# A minibinder against a Knr4/Smi1-like protein

A tryptophan, set between a proline and an aspartate in a loop, distinguished the binding site on a Knr4/Smi1-like domain-containing protein from Luteolibacter pohnpeiensis. The site also took in an aromatic helix face, an acidic helix and a glycine-rich loop. The binder was a helical protein of 80 residues.

Target sequence: MEPFGVYFRFDDRERFLAARRAFERIKTCKESGDWPDDDGGWREFFDQQALDHFWWPTSSELEDFKKLYFTIPVDERHKDPRLQHPWDFMSMFEAFKDGDYGLEDFDEDGEGTGCLIFDPHGHPYGGTGCMRAFIEAFDMEITGVND

Starting binder: MSKKELEELFEKDGVKSYKEIFDKYSDGPSSPNYEIQKLALLSFLKEIKNDKSLSKELRETAEKLIKYLKKNGFKDVEDE

In silico complex, binder last:
């Protein structure tokens, strides 16, 4: 039985190790159900380089984005440049929290490749969007998804 | 993911669990906010359900998934 995974490539192993440390914190939060209330609980795990990958909207900006998003036809949304933002930082953790899966491992497969391994408890489990955003925040490139 | 791409996936893979459509859609839309992503999924499924150019099986699958998601706390844009 093959586990589900999000595969990636990296050039800098120190970024991979930083990501693995942050992953272990996310895994611990998910297993315990005990999540930080704000970004202060995450700053020791996400350096500024990683934090700069995320979108940090104000409430007003988020509301304006929501209005715009739903005025655009479904088939046009993925290509409208006005909708192209990185993930909202805190929202990424809500996706991990809600996901109906266990987080298993964050491993390297050799020669600058790695995999985030997860075990869905069923379907729907919530997709892999938050996992991909997490990985990319540490300057690593998504190469595939086995789900 | 476009409606055409979804239809092709549905036809290629035969009868599909409505649950897999949700997970595949979540990988496709580039919504940067999880709450907006959930609203967007319902919006997309409602367009699928009502688009008579799509197969009856796909439209019925979308309707089942809408009911499942609303039962599990997903909210429609029109509901709030």
């Amino acid at each position: 039985m093959e586990p589900f995974g999000v595969y990636f490539r990296f050039d800098d192993r120190e970024r991979f190790l930083a990501a693995r440390r942050a992953f272990e914190r996310i895994k611990t939060c998910k297993e315990s159900g005990d999540w930080p209330d704000d970004d202060g609980g995450w700053r020791e795990f996400f350096d500024q380089q990683a934090l700069d990958h995320f979108w940090w909207p104000t409430s007003s900006e988020l509301e304006d984005f929501k209005k715009l998003y739903f005025t655009i036809p479904v088939d046009e949304r993925h290509k409208d440049p006005r909708l192209q933002h990185p993930w909202d930082f805190m929202s990424m953790f809500e996706a991990f929290k809600d996901g109906d899966y266990g987080l298993e491992d964050f491993d390297e497969d050799g020669e600058g490749t790695g995999c985030l391994i997860f075990d869905p408890h069923g379907h729907p489990y919530g997709g892999t969007g938050c996992m991909r955003a997490f990985i990319e925040a540490f300057d690593m490139e998504i190469t595939g998804v086995n789900d | 993911m476009s409606k055409k791409e979804l239809e092709e996936l549905f036809e290629k893979d035969g009868v599909k669990s409505y649950k897999e459509i949700f997970d595949k859609y979540s990988d496709g839309p580039s919504s940067p906010n999880y709450e907006i992503q959930k609203l967007a999924l319902l919006s997309f499924l409602k367009e699928i359900k009502n688009d008579k150019s799509l197969s009856k099986e796909l439209r019925e699958t979308a309707e089942k998934l809408i009911k499942y998601l609303k039962k599990n706390g997903f909210k429609d844009v029109e509901d709030e």

All structures were predicted, and every effect came from comparing computed interfaces rather than from measurement. Each mutant was built on and compared with the working design, the best sequence up to that point. Substitutions always refer to the binder.

## Helix 2 and its neighbors

K24I + S43D was predicted to be harmless, leaving the interface about as good as before. Neither original residue had held a steady contact. I24, in helix 2, only grazed target residues G126 to T128, and D43, in helix 3, found no lasting partner. The starting sequence remained the working design.

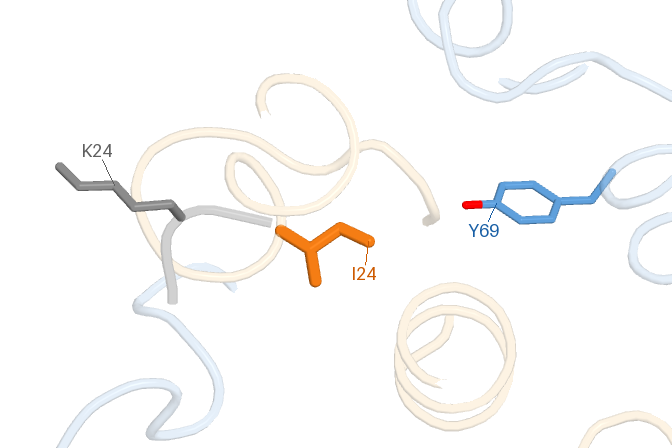
K24I with target Y69, showing the old side chain in gray, the new one in orange and target residues in blue. The close-ups each come from a single predicted structure, whose polar contacts are dashed; the description keeps to bonds found in a majority of the models.

K19V + I36W was predicted to destabilize the complex severely. K19 had made no steady contact, whereas I36, in helix 3, had nestled against target F65, K66, Y69 and F70. The mutant could not be placed on the target with confidence. Tryptophan may have been too bulky for that patch, although this could not be checked against contacts.

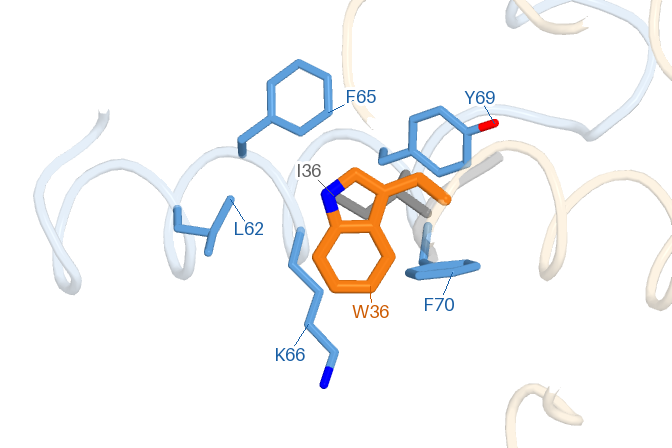
I36W with target L62, F65, K66, Y69 and F70.

With K24Y + P29G, the modelled interface improved. Unlike the lysine, Y24 rested against target H78, while G29, in the loop after helix 2, brushed target R132. Binder Y25, S26 and D27 gained hydrogen bonds to the backbone of target V74, G127 and T128, respectively. The ring may have supplied useful surface, and glycine may have let the neighboring backbone settle. Both substitutions entered the working design.

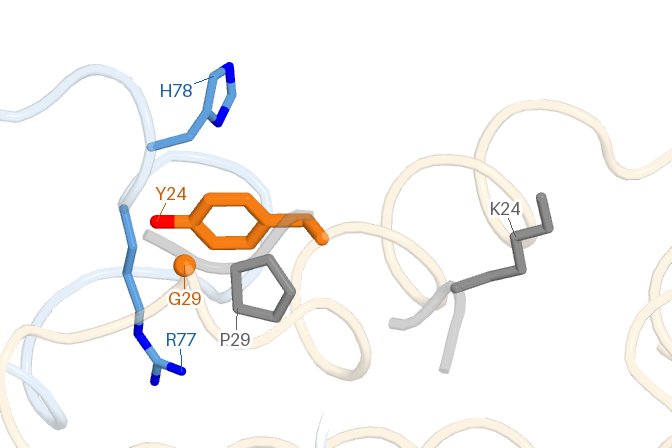
K24Y + P29G with target R77 and H78.

Y25F + L69F was predicted to be harmful. Binder Y25 had lain against target V74 and R77, hydrogen bonding to the backbone of the former and to the latter. Phenylalanine, which lacks the hydroxyl, kept only the V74 packing. In helix 4, binder F69 met target P124 just as leucine had, so the lost polar contacts seemed the likelier cause.

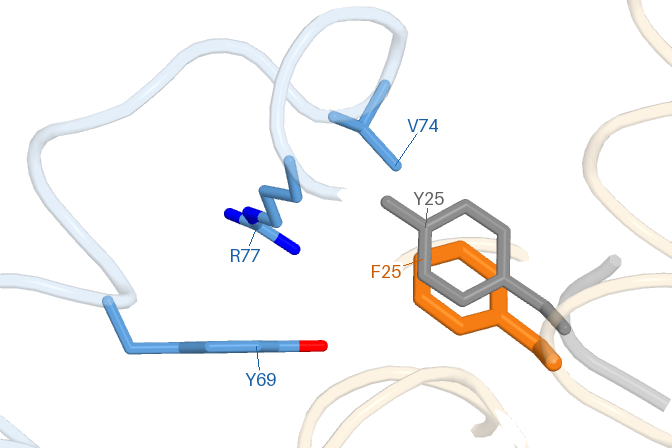
Y25F with target Y69, V74 and R77.

## The central loop and the start of helix 3

The modelled interface deteriorated sharply with P32I + I36V. In the binder's central loop, P32 had sat among target W55, F65, H85 and W87, with a backbone hydrogen bond to D88. Isoleucine lost W87 and that bond, and the shorter V36 no longer reached target F65. Proline's compact, rigid ring probably suited this aromatic pocket, though either substitution could have contributed.

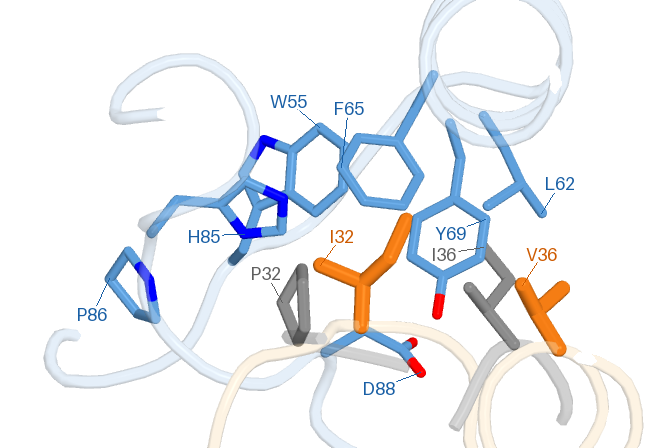
P32I + I36V with target W55, F65, Y69, H85 and D88.

S31N + I36S was predicted to destabilize the complex. Binder S31 had leaned on target Y69, whereas asparagine only skimmed W87. S36 retained target Y69 and F70 but lost F65 and K66, consistent with a small polar side chain covering this largely hydrophobic face poorly.

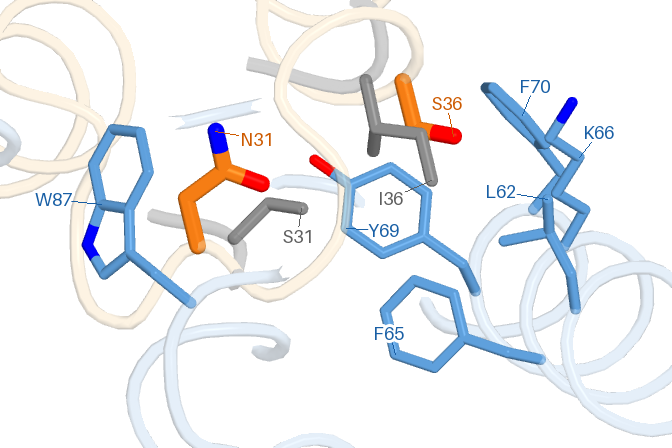
S31N + I36S with target F65, K66, Y69, F70 and W87.

G28L + I36V was predicted to be very harmful. Binder G28 had lain lightly against target W87, R132 and the glycine-rich loop. Leucine engaged target G126 through packing and a backbone hydrogen bond, but binder D27 lost its backbone's bonds to target T128, G129 and R132. Because V36 kept all of isoleucine's partners this time, the contacts pointed more toward a disturbance around position 28.

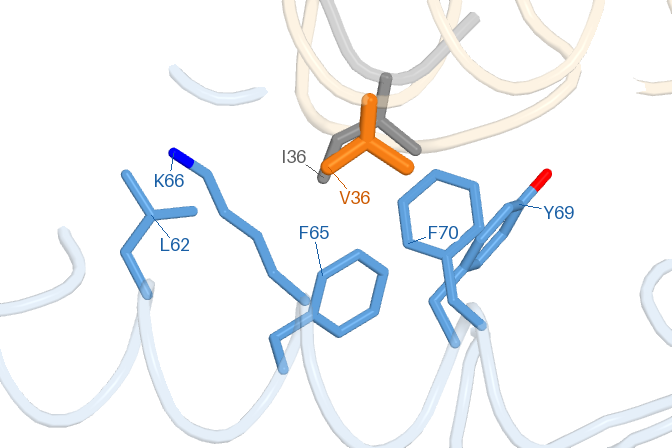
I36V with target L62, F65, K66, Y69 and F70.

For K3R + P32N, the modelled interface deteriorated. In helix 1, arginine reproduced the lysine's contact with target H123 and its salt bridge to D147. N32 kept the backbone bond to target D88 and added hydrogen bonds to W87 and the H85 backbone, but left W55 and F65. The polar gains apparently did not replace proline's packing against these rings.

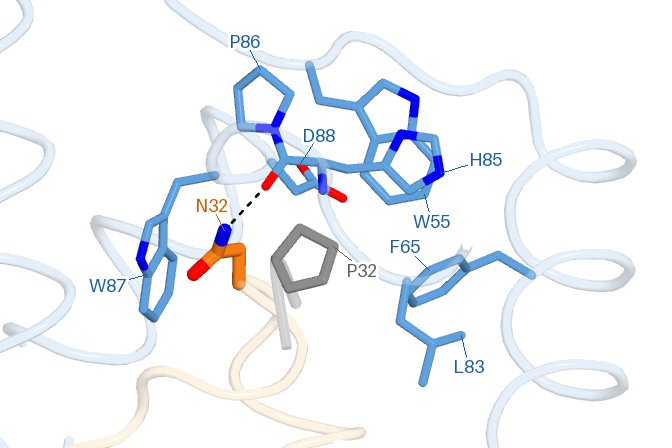
P32N with target W55, F65, H85, P86, W87 and D88.

Y24N + N33T + E47I was predicted to destabilize the complex greatly. N24 scarcely reached target H78, where the tyrosine had rested. In the loop, T33 kept target L62 but lost asparagine's hydrogen bond to D88, and in helix 3, I47 gave up the glutamate's contact with target V74. Every substituted position lost something, so none could be singled out.

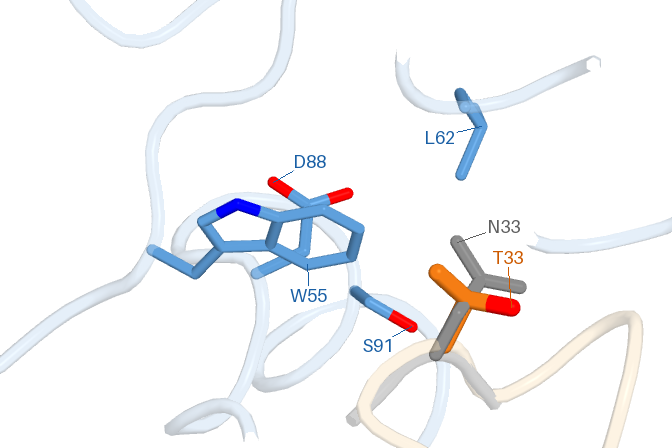
N33T with target W55, L62, D88 and S91.

Y25H + N33P + E80A was predicted to be harmful. The binder shifted, and H25 bonded to the backbone of target G126 instead of holding V74 and R77. P33 added packing with target W55 and F65 but lost the D88 bond, while A80 removed a C-terminal salt bridge to target K66. Binder S26 and D27 also lost backbone bonds to the glycine-rich loop, which the new packing seemingly could not offset.

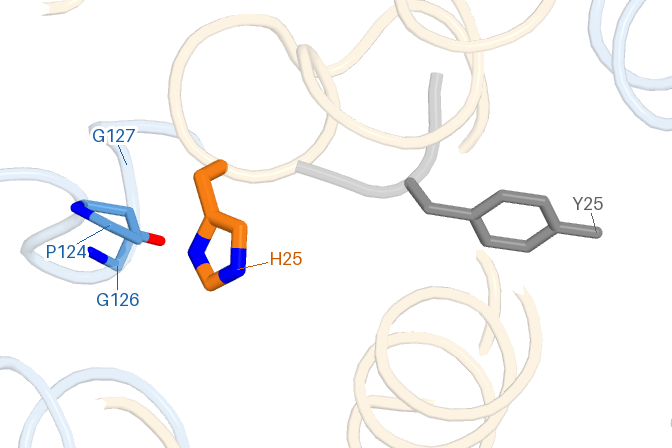
Y25H with target P124, G126 and G127.

## The flanking helices and the rim of the site

L39I + E60D + L65I was predicted to stabilize the complex. In helix 3, I39 met target F70 as leucine had. In helix 4, position 60 still had no steady partner, but binder I65 settled against target P124, which leucine had only grazed. Binder I21 also gained target D75, and Y24 gained packing with R77 and a hydrogen bond to its backbone. Subtle repacking may have seated the helices better, though no substitution could be credited individually. All three joined the working design.

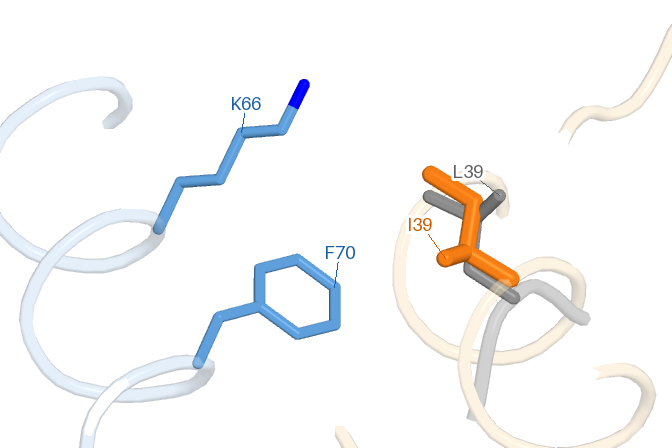
L39I with target K66 and F70.

A large deterioration of the modelled interface followed K3R + Y24L + Y25R. R3 kept the salt bridge to target D147 but left H123. L24 held neither of tyrosine's partners, target R77 and H78, and R25 abandoned target V74 and R77 for H78. The binder moved and lost backbone bonds to target G127 and T128, suggesting that the adjacent tyrosines had helped to position helix 2.

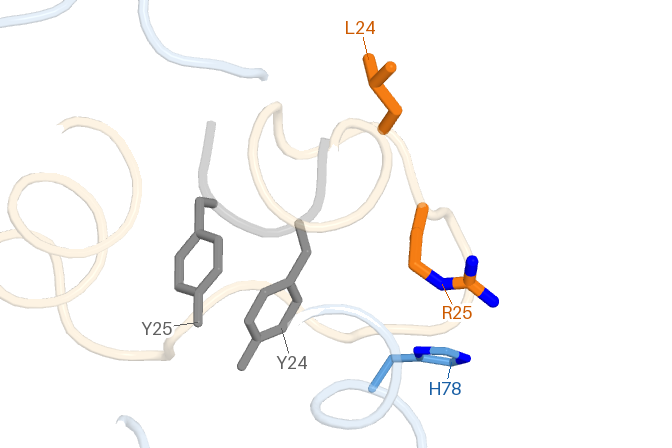
Y24L + Y25R with target H78.

S2Y + G73E was predicted to destabilize the complex. Near the binder's N terminus, tyrosine lost serine's faint contact with target H123. Binder G73, in a loop, had just reached target D98; glutamate lay against G99 and D100 and bonded to the D100 backbone, but brought like charges together. Repulsion may have contributed, as may the loss of binder E80's contacts with target F70 and R77.

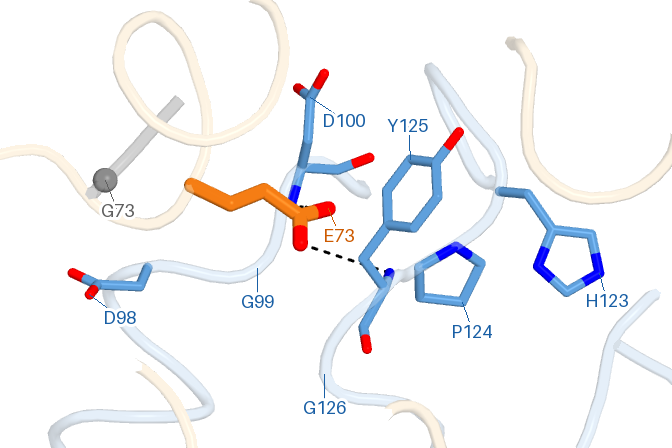
G73E with target D98, G99 and D100.

## Along the glycine-rich loop and the acidic helix

F22N + G28F was predicted to be strongly harmful. N22 lost the hydrophobic contact that phenylalanine had made with target P124. F28 lacked glycine's backbone bond to target W87 and only brushed Y69 and R77, and the binder changed position. As with leucine earlier, there may have been too little room for a large side chain at position 28.

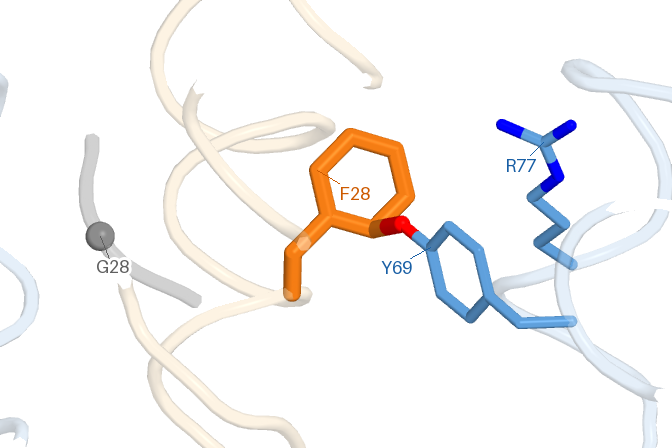
G28F with target Y69 and R77.

The modelled interface deteriorated markedly with Y25L + D27W. L25 traded tyrosine's hold on target V74 and R77 for a backbone bond with G127. W27 removed the negative charge near target D147 and kept the backbone bond to R132, but lost those to T128 and G129. Any relief of repulsion was apparently outweighed by the lost contacts.

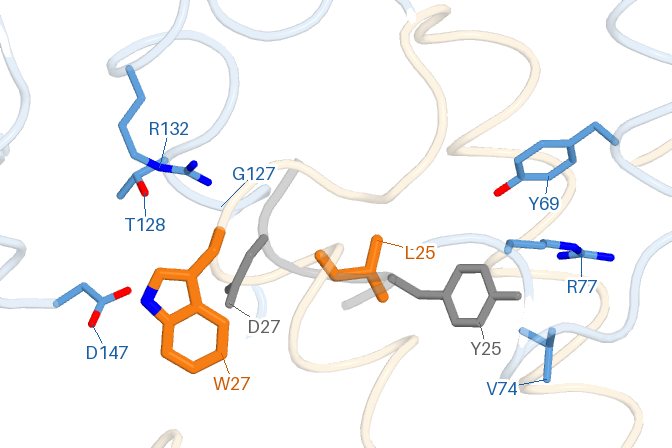
Y25L + D27W with target V74, R77, G127, T128, R132 and D147.

Y34K + E47L was predicted to be harmful. In helix 3, K34 still lay along target S91, E94 and A95, but lost tyrosine's packing and hydrogen bond with D98. L47 made only a glancing contact with target V74, and binder D27 lost its backbone's bonds to the target. A positive charge facing the acidic helix was seemingly not enough, even with a new salt bridge from binder K38 to target E94.

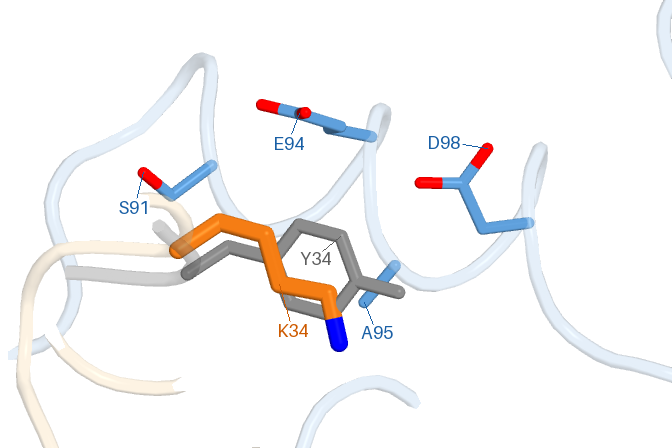
Y34K with target S91, E94, A95 and D98.

Y25F + D27T + E47P was predicted to destabilize the complex substantially. F25 and P47 made no steady contacts, whereas both original residues had touched target V74. Like tryptophan, T27 kept the backbone bond to target R132 but not those to T128 and G129. Proline may also have distorted helix 3.

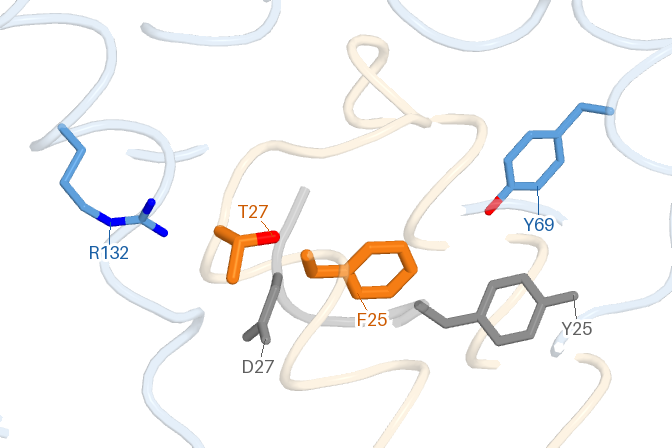
Y25F + D27T with target Y69 and R132.

## The whole interface

The best design carried K24Y + P29G + L39I + E60D + L65I. Its modelled interface was greatly improved over the start and was predicted with confidence.

Final binder: MSKKELEELFEKDGVKSYKEIFDYYSDGGSSPNYEIQKIALLSFLKEIKNDKSLSKELRDTAEKIIKYLKKNGFKDVEDE

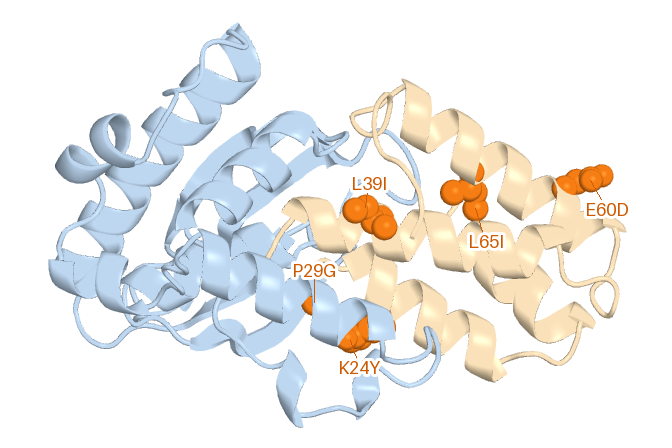
The final complex, with the target in pale blue, the binder in pale orange and side chains that differ from the start as orange spheres.

Because no substitution was made alone, the preferences at individual positions remained inferences. At the center, the predictions favored binder P32 in the pocket formed by target W55, F65, H85 and W87, and a medium-sized hydrophobic side chain, I36, against target F65, K66, Y69 and F70. Along helix 2, they favored tyrosines at 24 and 25, combining rings and hydrogen bonding at target V74, R77 and H78. They also favored retaining binder S26, D27 and G28, whose backbone bonded to the target's glycine-rich loop, R132 and W87.

Around this core, the favored design placed hydrophobic F22 and I65 against target P124, and I39 against target F70. Binder Y34 and K38 met target D98, binder E47 touched target V74, and binder K3 and E80 paired with opposite charges on target D147 and R77.

The predictions argued against bulk at binder position 28, a larger or smaller residue at 36, replacement of Y25 or P32, and an added acid beside target D100. Above all, they favored conserving the existing packing and backbone hydrogen bonds, since new contacts gained at their expense did not improve the modelled interface.